A leucine sits in a helix of the target with acidic side chains close around it, an oily spot in charged surroundings. The target is a nucleotidyltransferase domain-containing protein from Bacteroidota, possibly just one domain of it, and the binder is a 72-residue minibinder.

Target sequence: MLHDYVDICRELVLSTIDSNRYAVFLFGSRARGNHFPHSDIDIGLWGNEEMDARTMLDLEEALENSMIPYKVDLVDFKRTDESFRKVALENIVIWNSPPAFHWPLTTTTVH

Starting binder: NEFEELIDRILRRMERNRAQFIRSVEEYVAASPEERERRSEEFSQIVRVYRNRIEPSFFLIEIAIEEERRKQ

Here is the predicted structure of the unmutated complex.
């Protein structure tokens, strides 16, 4: 049986973090739709403060203990610079958007 | 304390991943040349997984250390 590893990743991340604190989204080649079958899964995490080490470790361990065979790249967008964000936000799939979170106006969502 | 427990968790995760990787390399090297050829793509993926798990651990250690320094 084929696994939807992106959906497994989404479920694990959303079940591990506080969805009221973090915007969560898929970005990179899988969001653009130009990925190879085994391409990285790039996940953006964006809260009001830099994500603490314990929360990030909990996420890394949850993903490591899963059946996902690809690299899952967890990116704390609070720690990224403007040039990275500009490119990354050109094509995203939003998985969670807290009510108080404001997406940059130049954000382009797919699906 | 919380800092010591966090660092210990990170280091234990690094050691688990290192141990799994070493076992995988040993199994691959012990296989016949024919079996190694059949499994070469599988092994390449094992190498990529190991690299991808270990790299974040350095970043996590740096974050944990900085968080502890800010509590002073």
């Amino acid at each position: 049986m084929l696994h939807d590893y992106v959906d497994i990743c989404r479920e694990l991340v959303l079940s591990t973090i506080d969805s009221n604190r973090y915007a969560v989204f898929l970005f990179g080649s899988r969001a653009r739709g130009n990925h190879f079958p085994h391409s990285d899964i790039d996940i953006g995490l964006w809260g009001n403060e830099e994500m603490d080490a314990r929360t990030m470790l909990d996420l890394e361990e949850a993903l490591e203990n899963s059946m996902i065979p690809y690299k899952v790249d967890l990116v704390d967008f609070k720690r990224t610079d403007e040039s990275f964000r500009k490119v990354a936000l050109e094509n995203i799939v939003i998985w969670n958007s807290p009510p108080a979170f404001h997406w940059p106006l130049t954000t382009t969502t797919v699906h | 304390n919380e800092f010591e427990e966090l660092i210990d968790r990170i280091l234990r995760r690094m050691e688990r991943n290192r141990a799994q990787f070493i076992r995988s390399v040993e199994e691959y090297v012990a296989a016949s040349p024919e079996e190694r050829e059949r499994r070469s793509e599988e092994f390449s993926q094992i190498v990529r997984v190991y690299r991808n798990r270990i790299e974040p651990s350095f970043f996590l250690i740096e974050i944990a250390i900085e968080e502890e320094r800010r509590k002073q």

That leucine is the target's L57, and its acidic neighbours are D58, E60, E61 and E64. The binder meets the site with two helices. Every structure and outcome here is computed, with no affinity measurements behind it. Each trial makes substitutions in the working design, the best binder so far, and is compared with it.

## Trial 1: Positions 45 and 49

Q: If Q45M and V49L were adopted, would they be worth keeping for binding?

A: No, predicted binding declines sharply. Both sit on the binder's second helix, where Q45 only grazes the target's P69 and V49 has no lasting contact. The variant cannot be placed reliably on the target, and such sparse starting contacts don't explain why. The starting binder remains the working design.

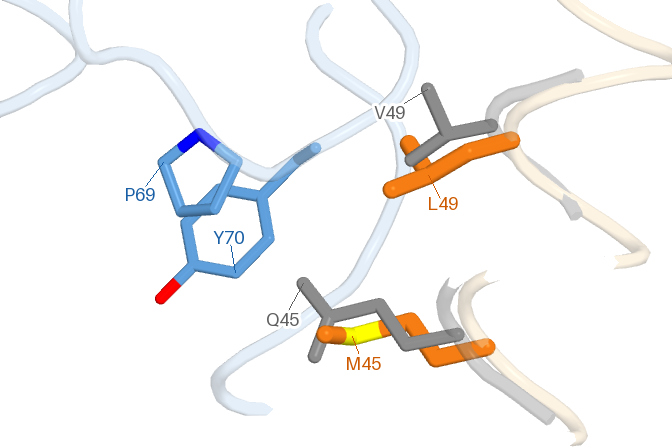
Q45M and V49L overlaid on the earlier pose near target P69 and Y70, with old side chains in gray, new ones in orange and target residues in blue. Throughout, dashed lines are the polar contacts of just the one model drawn; some don't hold up in repeat predictions, and the text doesn't count them.

## Trial 2: Positions 9, 13 and 64

Q: Do R9M, R13V and A64N make this a better binder?

A: No, a much worse one in the prediction, with no dependable pose. On the first helix, R9 forms salt bridges with the target's D58 and E61, and R13 with its E60 and E64. Binder A64 just brushes target A53. Removing both positive charges from an acidic patch is a plausible cause, though the substitutions aren't tested separately. None is kept.

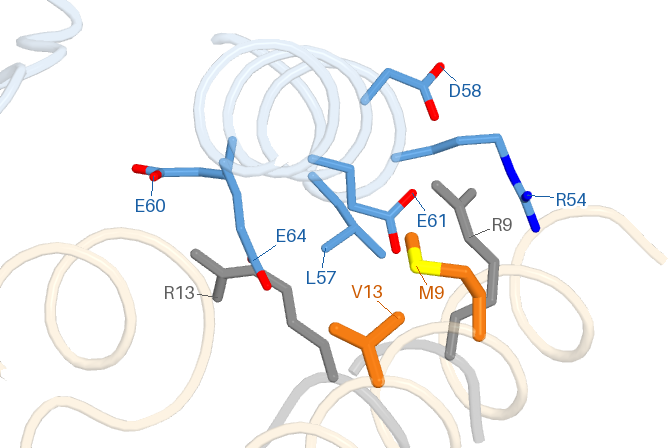
R9M and R13V overlaid on the earlier pose, with target R54, L57, D58, E60, E61 and E64.

## Trial 3: Positions 10, 17 and 60

Q: Judge the I10R, N17T, L60F variant: does binding to the target drop?

A: Yes, it is predicted to drop steeply, and the binding mode becomes uncertain. Binder I10 rests against target L57, while binder L60 nestles against the target's A53, M56 and L57. Arginine brings charge to this oily cluster, and phenylalanine brings bulk. Threonine may also be too short to keep N17's hydrogen bond to target E64. The working design stays.

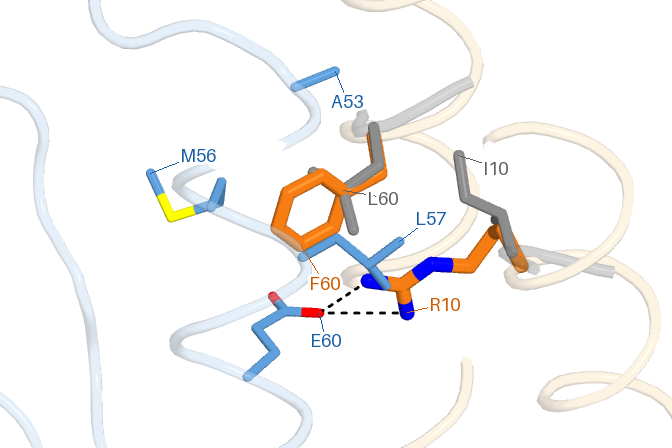
L60F and I10R beside target A53, M56, L57 and E60.

## Trial 4: Positions 9 and 63

Q: Suppose someone swapped in R9F and I63M. Would that be an upgrade for binding?

A: Yes, a predicted upgrade. F9 gives up arginine's salt bridges and lies against the target's L57 and E61, no longer setting a positive charge near target R54. The binder's R13 and R16 pick up salt bridges to E61. On the second helix, the longer, flexible M63 keeps isoleucine's contacts with target A53 and R79 and also reaches M56. Either substitution could be responsible, and both enter the working design.

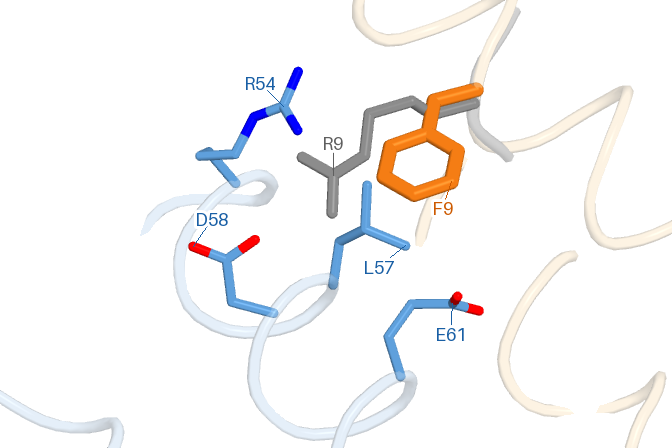
R9F with target R54, L57, D58 and E61.

## Trial 5: Positions 13 and 55

Q: Is binding lost with R13M and E55L?

A: Yes, computed binding falls a long way, and no convincing pose emerges. Binder R13 now pairs with the target's E60, E61 and E64, and binder E55 with its K71. Methionine and leucine can form none of these salt bridges, which may account for the loss. Both are discarded.

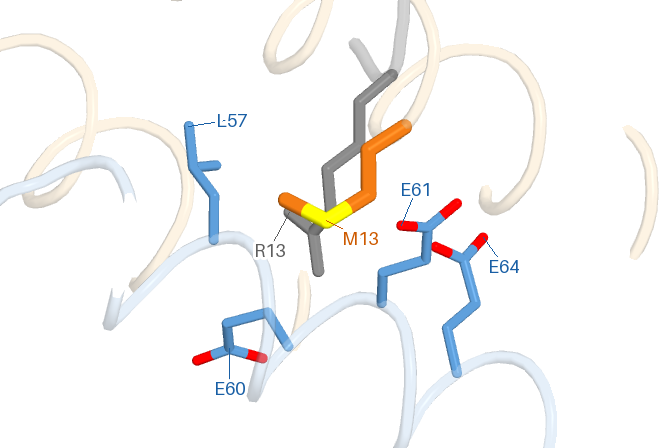
R13M with target L57, E60, E61 and E64.

## Trial 6: Positions 13, 53 and 60

Q: If R13D, R53N and L60I were adopted, would they be worth keeping?

A: No, expected binding declines heavily, leaving no trustworthy pose. Aspartate puts a negative charge where R13 faced the target's glutamates. Asparagine shortens binder R53, which leans on target E64, and isoleucine reshapes the contact with target M56 and L57. Charge repulsion is an obvious suspect, but any of them could contribute. The working design is unchanged.

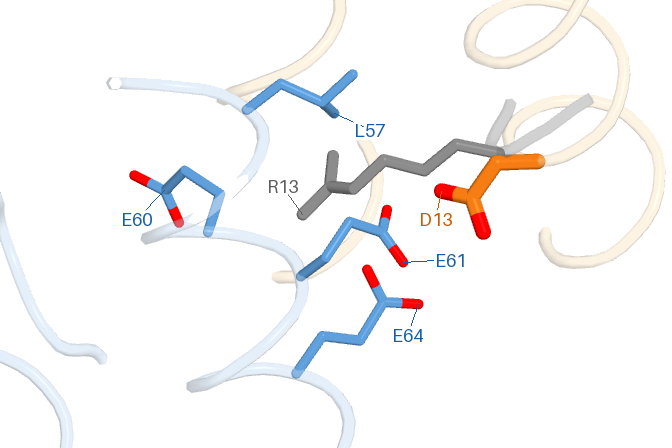
R13D with target L57, E60, E61 and E64.

## Trial 7: Positions 5, 13 and 55

Q: Do E5L, R13E and E55L make this a better binder?

A: No, a far worse one by prediction, and its placement is unresolved. Binder E5 has no persistent contact to lose. Glutamate at 13 is longer than aspartate but presents the same charge to the same acidic patch, and E55L again removes the partner of target K71. Nothing carries forward.

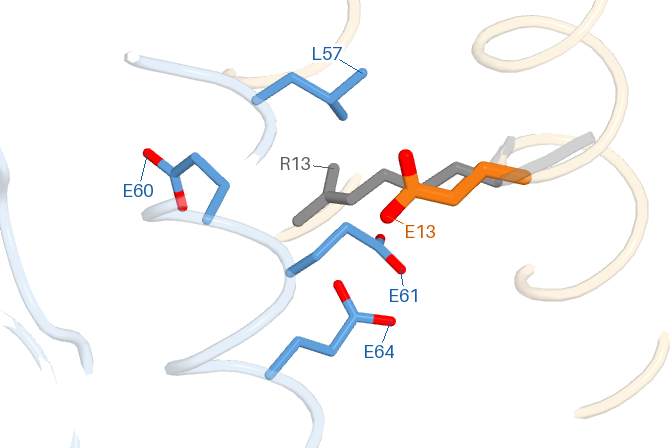
R13E overlaid on the earlier pose, with target L57, E60, E61 and E64.

## Trial 8: Positions 6, 9 and 55

Q: Judge the L6E, F9L, E55K variant: does binding drop?

A: Yes, modelled binding drops sharply, with no reliable pose. Binder L6 lies along target R54, and glutamate trades that hydrophobic surface for a charge. Leucine at 9 offers less surface than phenylalanine to the target's L57 and E61. Lysine at 55 would face target K71 with a like charge. The cause can't be singled out, and all three are dropped.

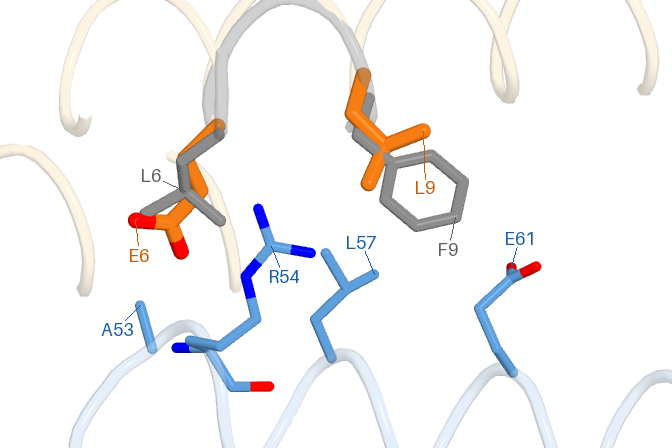
F9L and L6E overlaid on the earlier pose, with target A53, R54, L57 and E61.

## Trial 9: Positions 5, 53 and 60

Q: Suppose someone swapped in E5Q, R53N and L60W. Would that be an upgrade?

A: No, a large predicted downgrade, again without a credible pose. Position 5 has no regular partner, but R53N shortens the side chain touching target E64, and tryptophan is much bulkier than the leucine against target M56 and L57. Phenylalanine, isoleucine and tryptophan at 60 have each appeared in a poor variant. That suggests leucine's shape matters, although other substitutions always came along. The working design stands.

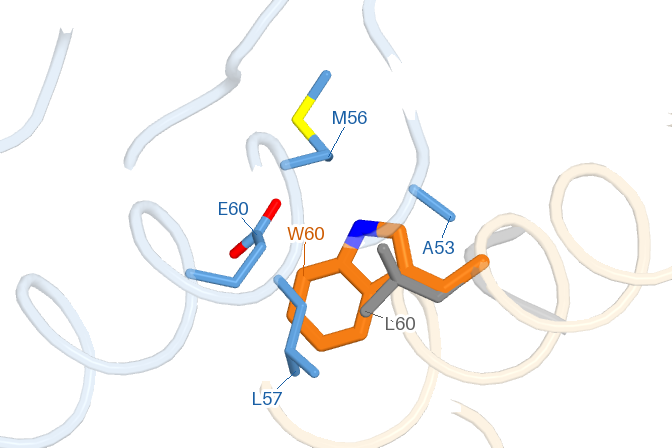
L60W overlaid on the earlier pose, with target A53, M56, L57 and E60.

## Trial 10: Positions 13, 47 and 56

Q: Is binding lost with R13F, V47I and P56S?

A: No, the prediction is a gain. F13 gives up the salt bridges but spreads its ring across the target's L57, E60, E61 and E64. Glutamates have nonpolar stems, so a broad, flat side chain can lie on them without pairing with their charges. Binder S56 hydrogen-bonds to target E60, which proline only touched, and serine may also suit the helix better. Position 47 makes no lasting contact either way.

Elsewhere, the binder's F9 trades target L57 and E61 for R54, its I10 leaves L57, and its E41 and Q45 meet target H38. The three substitutions share the credit and all join the working design.

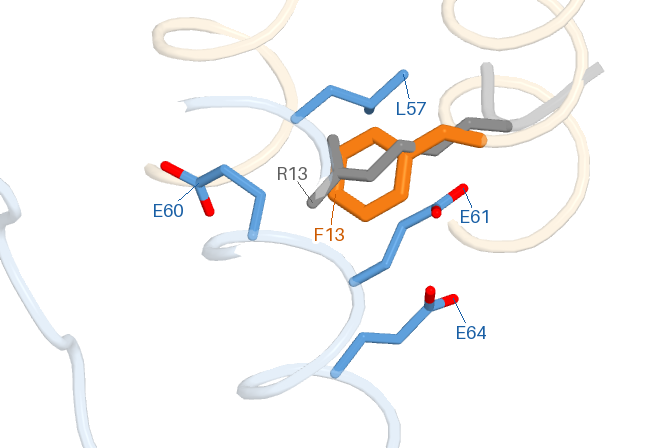
R13F with target L57, E60, E61 and E64.

## Trial 11: Positions 6, 53 and 59

Q: If L6W, R53D and F59E were adopted, would they be worth keeping?

A: No, predicted binding declines severely, and the pose is no longer well defined. Tryptophan may crowd target R54, where L6 rests. Aspartate at 53 brings a negative charge toward target E64, and glutamate at 59 removes a ring lying against target R79. Their separate effects are unknown, and none is retained.

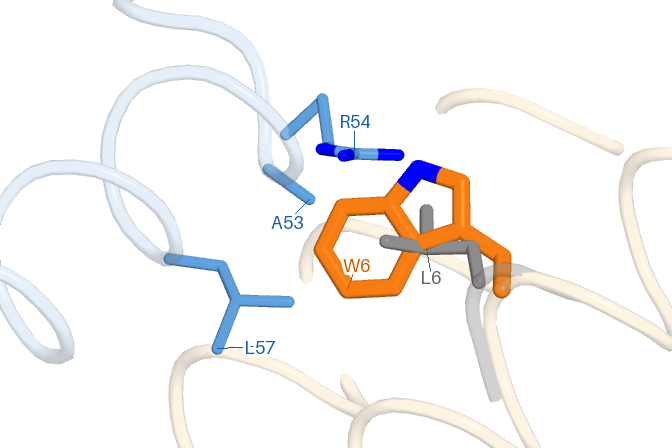
L6W overlaid on the earlier pose, with target A53, R54 and L57.

## Trial 12: Positions 8, 45 and 63

Q: Do D8E, Q45M and M63I make this a better binder?

A: No, the model makes it a worse one. Position 8 stays clear of the target, and M45 touches target H38 and Y70 as glutamine did. Isoleucine at 63 keeps target A53 and R79 but loses methionine's contact with D52, while binder E41 slips off H38. These small losses may contribute, but they don't establish a cause. The working design holds.

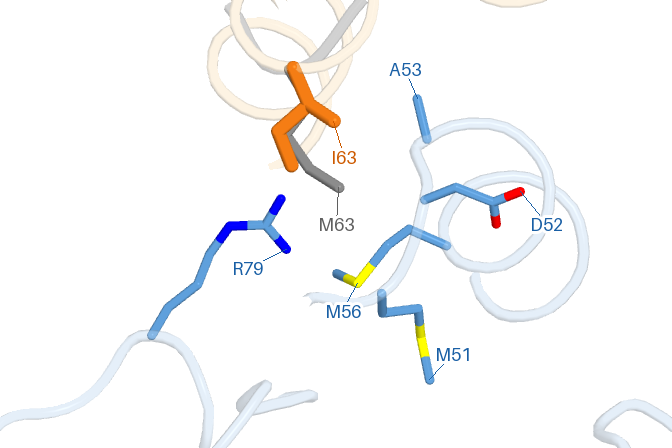
M63I with target M51, D52, A53, M56 and R79.

## Trial 13: Positions 13, 24 and 59

Q: Judge the F13Y, S24A, F59R variant: does binding drop?

A: No, predicted binding holds about steady. Tyrosine covers the same target residues as phenylalanine, L57, E60, E61 and E64, consistent with the ring being the useful feature. Position 24 has no stable contact before or after. R59 loses phenylalanine's contact with target R79, which therefore looks dispensable. With no gain, the working design stays.

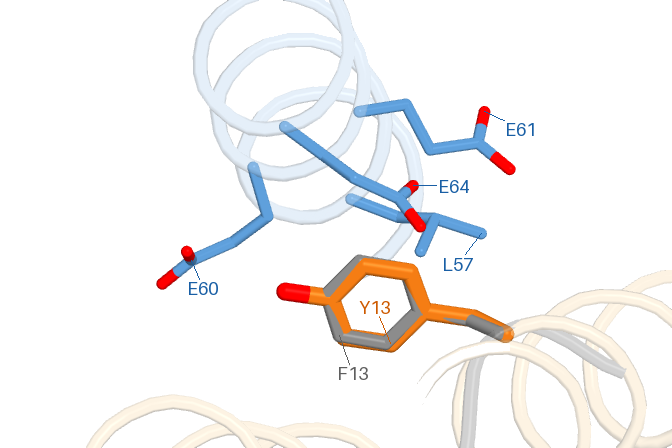
F13Y with target L57, E60, E61 and E64.

## Trial 14: Position 9

Q: Suppose someone swapped in F9R. Would that be an upgrade?

A: Yes, a computed upgrade, and this time from a lone substitution. In the working design, F9 touches only target R54. Arginine rests against target L57 and restores the salt bridges to D58 and E61, which apparently outweigh its like charge near R54.

This reverses half of trial 4. Perhaps I63M supplied that earlier gain, or perhaps the preference at 9 changed once F13 arrived. R9 enters the working design.

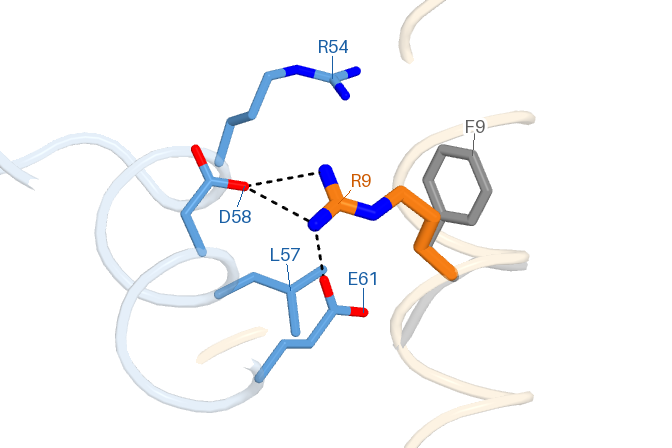
F9R with target R54, L57, D58 and E61.

## Trial 15: Positions 41, 56 and 63

Q: Is binding lost with E41T, S56H and M63V?

A: No, it is predicted to be roughly preserved. T41 loses the contact with target H38. Valine at 63 reaches only target A53, giving up D52 and R79, and binder E67 now sits near the like-charged D52. Histidine at 56 keeps the hydrogen bond to target E60 and also presses against it, possibly compensating. The lost contacts resemble those in trial 12, so they alone are unlikely to explain that decline. The variant is not adopted.

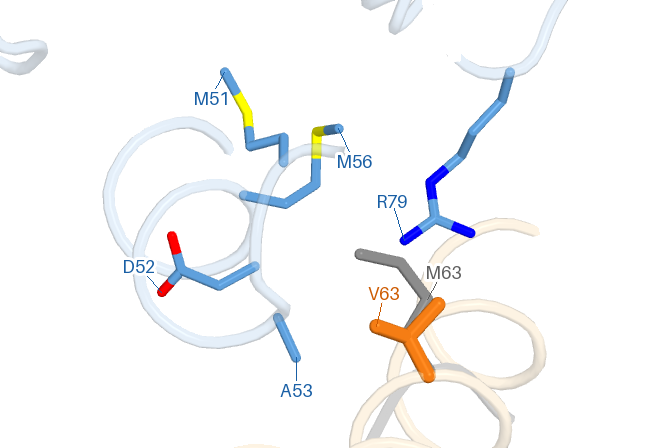
M63V with target M51, D52, A53, M56 and R79.

## Trial 16: Positions 13 and 63

Q: If F13D and M63G were adopted, would they be worth keeping?

A: No, predicted binding declines greatly, and the binder takes a different pose. D13 still touches target L57, but it loses the ring's coverage of E60 and E64 and puts a negative charge near E60. Glycine at 63 has no side chain to meet target D52, A53 or R79, and it tends to destabilize helices. Both plausibly hurt, and neither is kept.

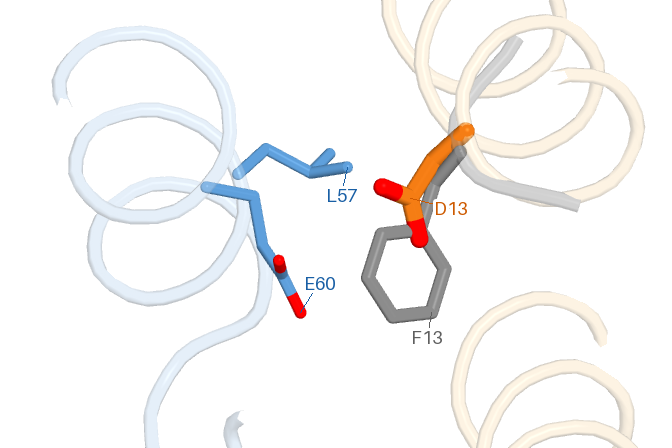
F13D with target L57 and E60, the old binder overlaid on the new pose.

## The resulting binder

The best design overall comes from trial 14. It differs from the start by R13F, V47I, P56S and I63M, and it is predicted to bind far better, with a confidently modelled interface.

Final binder: NEFEELIDRILRFMERNRAQFIRSVEEYVAASPEERERRSEEFSQIIRVYRNRIESSFFLIEMAIEEERRKQ

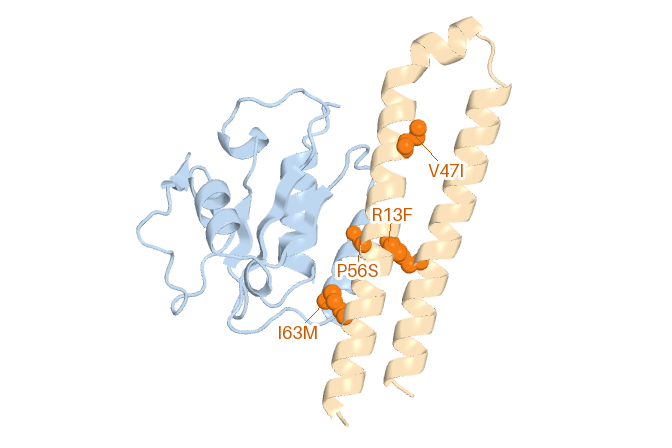
The whole final complex, with the target in pale blue, the binder in pale orange and side chains that differ from the start as orange spheres.

## What this target wants

The predictions favor a hydrophobic centre on target L57, edged with partners for the surrounding acids. On the binder's first helix, that means an aromatic ring at 13, phenylalanine or tyrosine, with arginine at 9 reaching target D58 and E61. That arginine is the only choice supported by an isolated substitution. Binder R16 pairs with target E61 and E64, N17 hydrogen-bonds to E64, and L6 rests on R54.

On the second helix, the models favor leucine at 60 against target A53, M56 and L57, arginine at 53 beside E64, and serine or histidine at 56 to hydrogen-bond with E60. Position 63 suits a nonpolar side chain against target A53, with methionine in the best design and valine tolerated alongside H56 and T41. Toward the edges, binder R48 and R70 form salt bridges with target D40 and E50, while Q45, V49 and N52 meet the loop bearing target Y70 and K71.

The predictions disfavor acidic residues at 13 or 53, valine or methionine at 13, replacing the leucines at 6 and 60, and glycine at 63. Each of these appeared only in combination with other substitutions, so they are cautions rather than proven causes.